Fitting a helical minibinder to a RimI-like acetylase

A protein surface made largely of loops poses an awkward chemical problem. Exposed backbone groups and charged side chains sit beside oily prolines and aromatic rings, so a binder has to cover the greasy parts without stranding the polar ones away from water. The target here, a ribosomal protein S18 acetylase RimI-like enzyme from Actinomycetes, presents just such a site.

Target sequence: MSSRVTPATGGGSHPAFTIREAREDDWARIWPIVHDVVTARDTFTYDPAMSEDDARRMWLLPAPARVVVAADGDLVLGTANMYANRPGPGDHIASGSLMVAGQTRGLGVGRALVTDMIAWARREGFAAIQFNAVADSNRSAIHLYESLGFVTLGIAPGAFRHPTEGNVGLRIMWLGL

The starting minibinder, 71 residues long: GMTVEQLLKMADAFFIMSRSELRQAEDTPDADPIVRNGYYAQARFQFNRAMEYLFEAFLQYQRDLRDGRVR

All structures and binding effects here are computed predictions, with no experimental measurements behind them. The binder lays two helices across the site. Each variant is built on the best design so far, the current lead, and compared with it.

The V35A variant is predicted to be a stronger binder than the starting design. Val35, on the binder's second helix, touches target Arg161 and Asn167. Alanine keeps only the arginine contact, while binder Tyr39 now also rests against Arg161. The smaller side chain may let this loop settle more closely. V35A is carried forward.

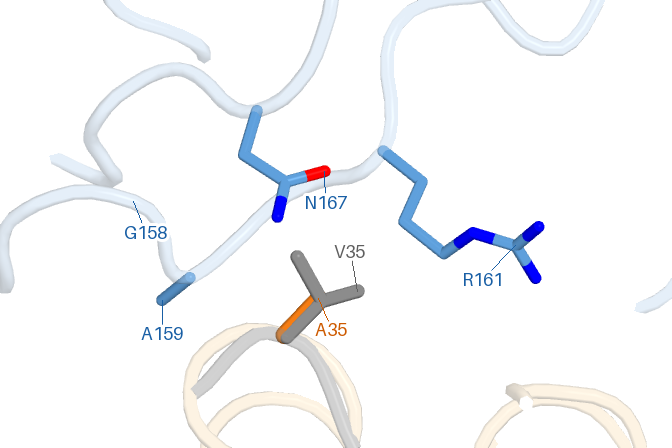
V35A, with the old side chain in gray, the new one in orange, and target Gly158, Ala159, Arg161 and Asn167 in blue. Here and below, any dashes link polar atoms that lie close in one sampled model; some don't hold up in repeat predictions, and the text doesn't count them.

The model estimates that Q24V leaves binding about the same. On the first helix, valine lies against target Tyr46 and Asp47 just as glutamine does, which may explain the tolerance. A few contacts rearrange elsewhere, mostly around target Arg161. The current lead stays.

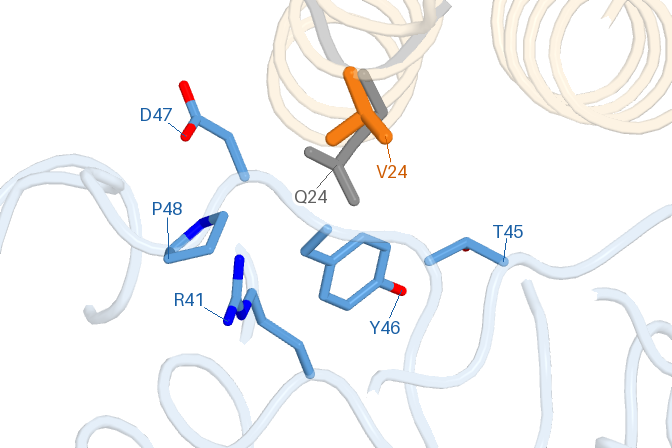
Q24V beside target Tyr46 and Asp47.

What Q24E and E52D produce together is essentially unaltered predicted binding. Binder Glu24 gains a salt bridge to target Arg41 but sits near the negative Asp47, so attraction and repulsion may cancel. Binder Asp52 preserves the salt bridge to target Arg86. Neither change is kept.

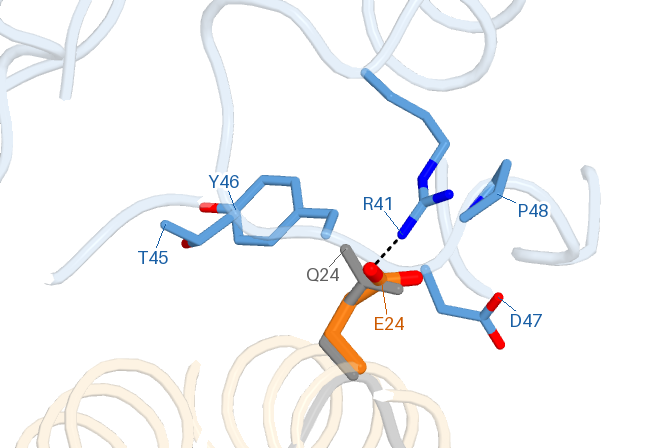
Q24E with target Arg41, Tyr46 and Asp47.

If I16L and Y53W are applied, binding is expected to go down. On the first helix, Leu16 still touches target Asp54 and Arg57 but loses Met58. On the second, Trp53 extends from target Pro87 to Ala84 and Arg86. The wider coverage brings no net benefit, though either change could be responsible, and both are dropped.

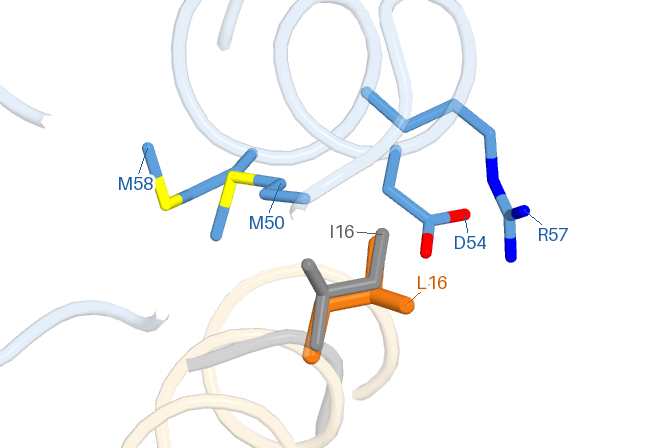
I16L near target Asp54, Arg57 and Met58.

With Q24Y and A35Q, modelled engagement of the target wanes sharply. Binder Tyr24 trades target Asp47 for Thr45 and Pro48, and Gln35 adds hydrogen bonds to target Asn167 and the backbone of Gly158 and Ala159. Meanwhile, binder Met17 and Glu21 both lose contact with target Tyr46. The larger side chains may win their new contacts at the expense of the existing fit.

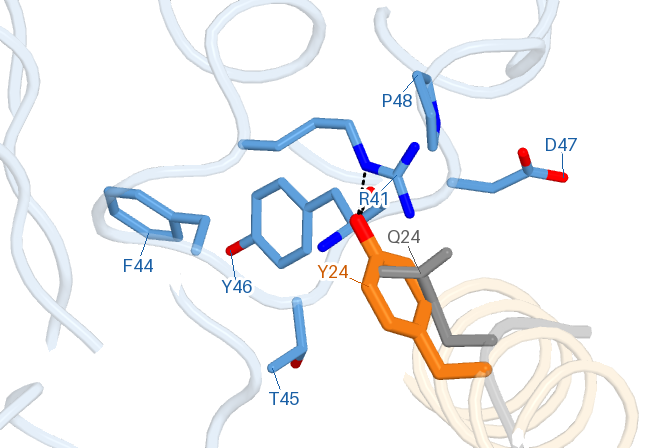
Q24Y alongside target Thr45, Tyr46 and Pro48.

The variant carrying D27K and N48S is a stronger predicted binder than the current lead. Binder Asp27 only grazes target Arg161, whereas Lys27 forms a salt bridge with target Asp47. On the second helix, Ser48 turns a marginal contact with target Arg86 into a hydrogen bond. Binder Gln24 also gains a bond to the backbone of target Tyr46. Either change could supply the benefit, and both are carried forward.

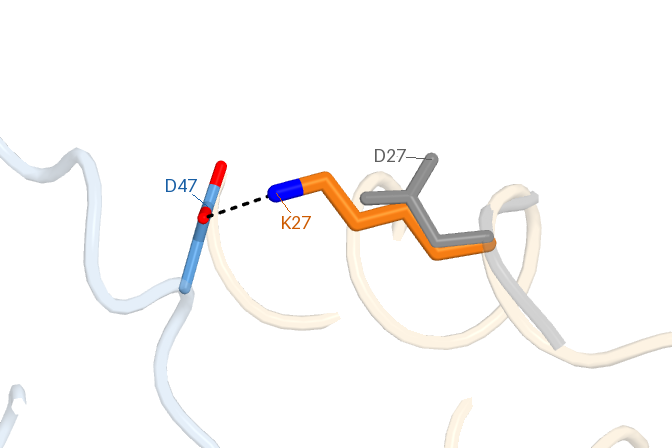
D27K and target Asp47.

By the model's estimate, R23K with E56Y makes little difference to binding. Binder Lys23 keeps arginine's charge and its contact with target Asp47. Tyr56 covers target Gly88 as well as Pro87, but binder Arg49 now lies near the similarly charged target Arg86. The current lead is unchanged.

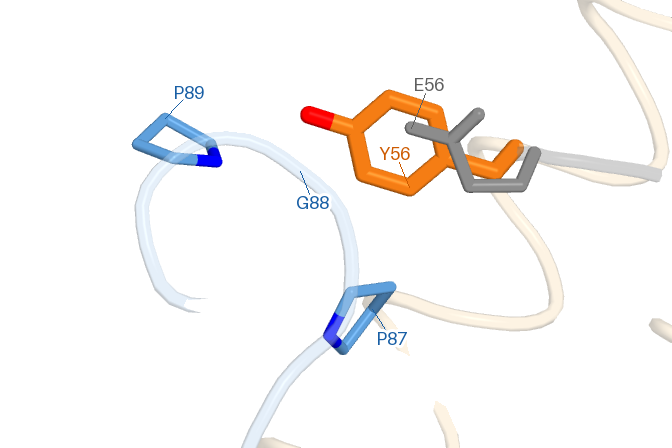
E56Y next to target Pro87, Gly88 and Pro89.

Q6L and E21I together produce much weaker computed binding. Both replace polar groups on the first helix with hydrocarbon. Position 6 loses its hydrogen bond to the backbone of target Ala63, position 21 loses its bond to target Thr45, and binder Gln24's backbone bond goes too. The new side chains touch the same neighbors, suggesting that shape alone cannot replace these bonds.

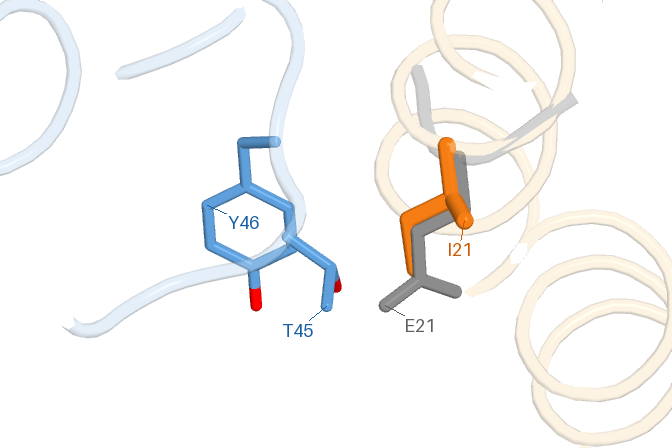
E21I beside target Thr45 and Tyr46.

If Q24F is applied, predicted binding goes down. Phenylalanine spreads beyond target Tyr46 and Asp47 to Arg41, Thr45 and Pro48, but cannot make glutamine's hydrogen bond to the Tyr46 backbone. Valine cannot either and is tolerated in an earlier lead, so the ring's bulk may also matter.

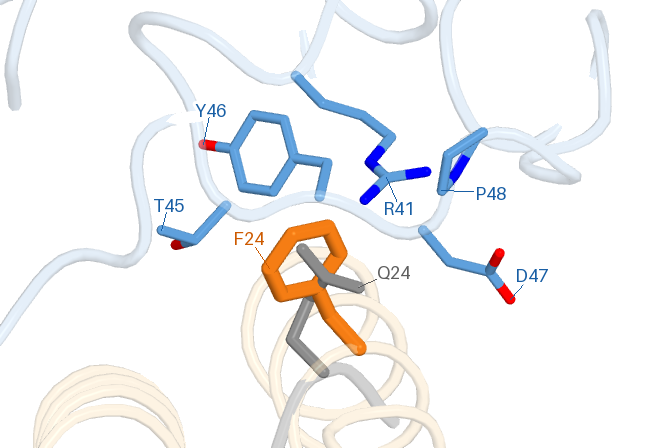
Q24F among target Arg41, Thr45, Tyr46, Asp47 and Pro48.

Modelled engagement by the A50G variant persists about unchanged. Neither residue at this second-helix position makes a lasting contact with the target. Glycine generally destabilizes helices, but no clear cost appears here. Alanine stays.

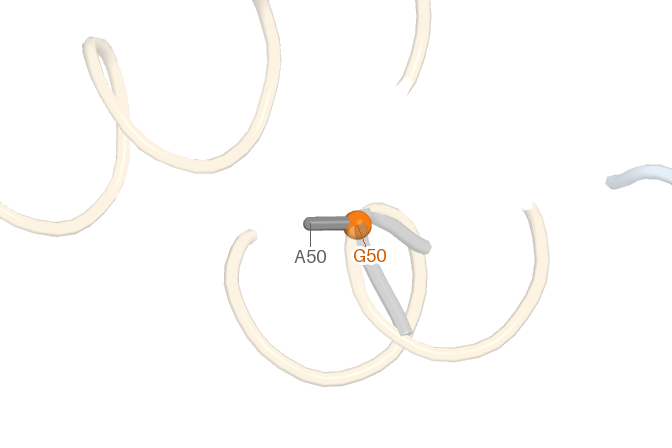
A50G, with no target residue close enough to be drawn.

The S20W variant is predicted to be a far weaker binder than the current lead. Binder Ser20 tucks against target Tyr46 and hydrogen bonds to the backbone of Asp47. Tryptophan instead meets target Met1, Val38, Ala49 and Met50, and the whole binder shifts. Its Met17 leaves target Tyr46 and its Glu21 leaves target Thr45, suggesting that the ring has no room where serine sits.

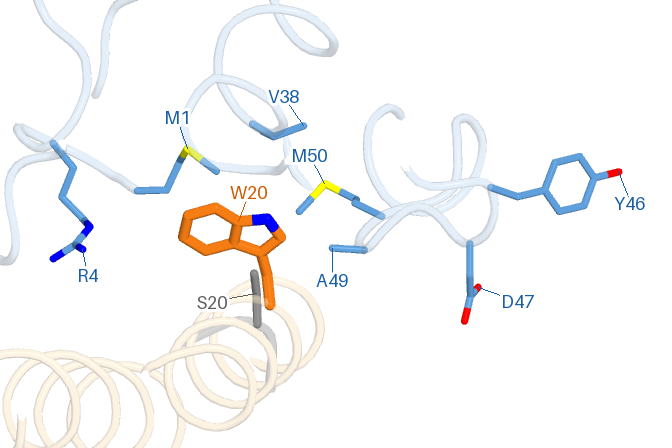
S20W with target Met1, Val38, Tyr46, Asp47, Ala49 and Met50.

The model estimates that E21Y with S48N greatly diminishes binding. Binder Tyr21 still hydrogen bonds to target Thr45, but binder positions 17, 20 and 21 all lose contact with target Tyr46. Returning to Asn48 also removes the bond to target Arg86. With both helices affected, the loss cannot be assigned to one change.

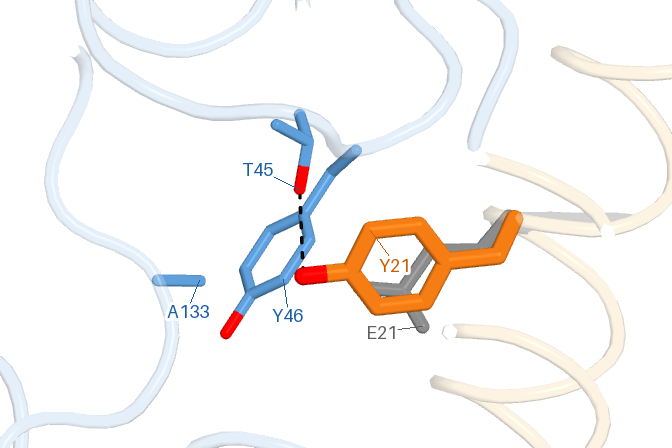
E21Y near target Thr45, Tyr46 and Ala133.

What R44Q and E56Y produce is tighter predicted binding. Binder Tyr56 again lies across target Pro87 and Gly88, a reasonable surface for a flat ring, and binder Arg49 gains a further hydrogen bond to target Asn85. Position 44 has no persistent target contact before or after. Since E56Y gives no gain alongside R23K, the accompanying change seems to matter, though the contacts do not fully explain how. Both changes join the current lead.

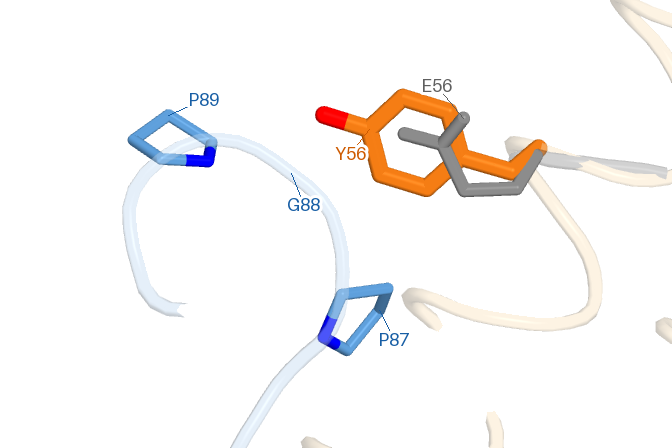
E56Y beside the target's Pro87, Gly88 and Pro89.

If E21Y and R49Q are applied, binding is expected to fall steeply. Tyr21 retains its contacts with target Thr45 and Tyr46 this time. Gln49 keeps the bond to the backbone of target Asn85 but loses the one to its side chain. Binder Gln6, Ile16 and Gln24 each give up an interaction too, which suggests a less well seated first helix.

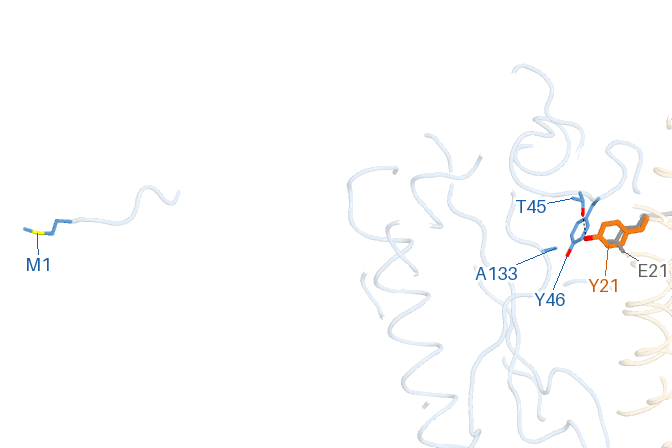
E21Y with target Met1, Thr45, Tyr46 and Ala133.

With M17K, computed engagement holds roughly steady. Like methionine, binder Lys17 touches target Tyr46 and Met58, and it adds a hydrogen bond to target Tyr83. That bond may only repay the cost of drawing a charge out of water. Methionine stays.

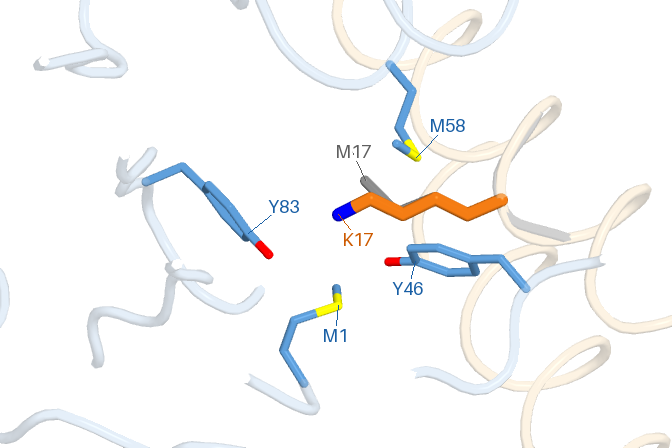
M17K among target Tyr46, Met58 and Tyr83.

The S20R variant is a much weaker predicted binder than the current lead. Arginine gives up serine's contacts, forming a salt bridge to target Asp42 and a bond to the backbone of Val38 while approaching the positive Arg41. Binder Gln6, Ile16 and Met17 all lose packing. As with tryptophan, size is the likely problem.

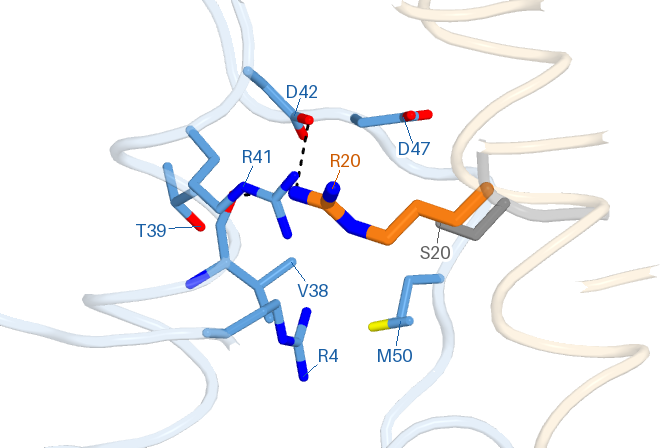
S20R near target Val38, Arg41, Asp42 and Met50.

The model estimates that S20A with R23W sharply reduces binding. Binder Ala20 loses the hydroxyl but still touches target Tyr46, and its backbone bonds to that of target Asp47. Trp23 still rests on Asp47 but brings no positive charge. Either loss could matter, and the modest contact changes do not explain so large a drop.

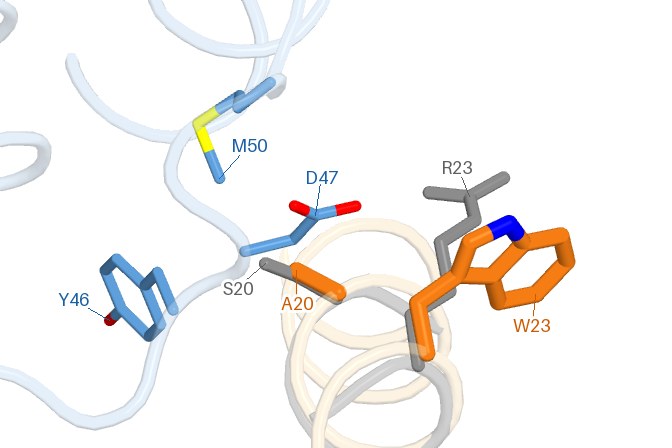
S20A and R23W with target Tyr46, Asp47 and Met50.

The best design overall carries D27K, V35A, R44Q, N48S and E56Y. It is predicted to bind far better than the start, with a confidently modelled interface.

Its sequence: GMTVEQLLKMADAFFIMSRSELRQAEKTPDADPIARNGYYAQAQFQFSRAMEYLFYAFLQYQRDLRDGRVR

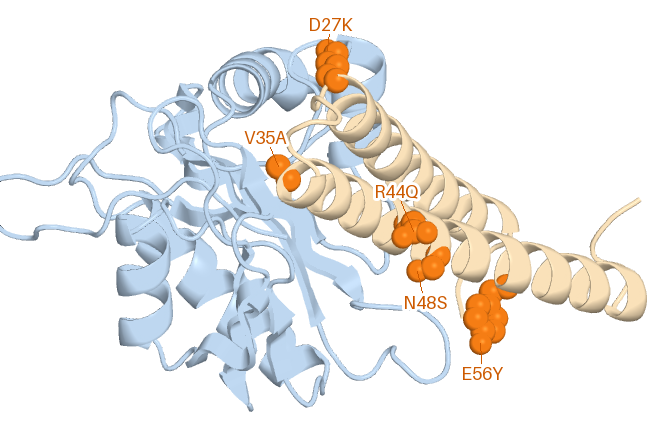
The final complex, with the target in pale blue, the binder in pale orange, and side chains that differ from the start as orange spheres.

On the binder's first helix, the predictions favor a close polar fit to the target loop from Thr45 to Asp47: a small Ser20, a hydrogen-bonding Glu21, a nonaromatic residue at 24, and positive side chains at 23 and 27. Binder Met10, Ile16 and Met17 supply the packing nearby, with lysine tolerated at 17. On the second helix, they favor a small Ala35 with Tyr39 against target Arg161, polar Ser48 and Arg49 and an acid at 52 around target Asn85 and Arg86, and Tyr56 over target Pro87 when paired with Gln44.

Several of these preferences rest on paired changes, and the clearest evidence is at binder positions 20, 24 and 35. The predictions argue against bulk at 20, aromatic rings at 24, and new contacts that come at the cost of the existing fit around target Tyr46.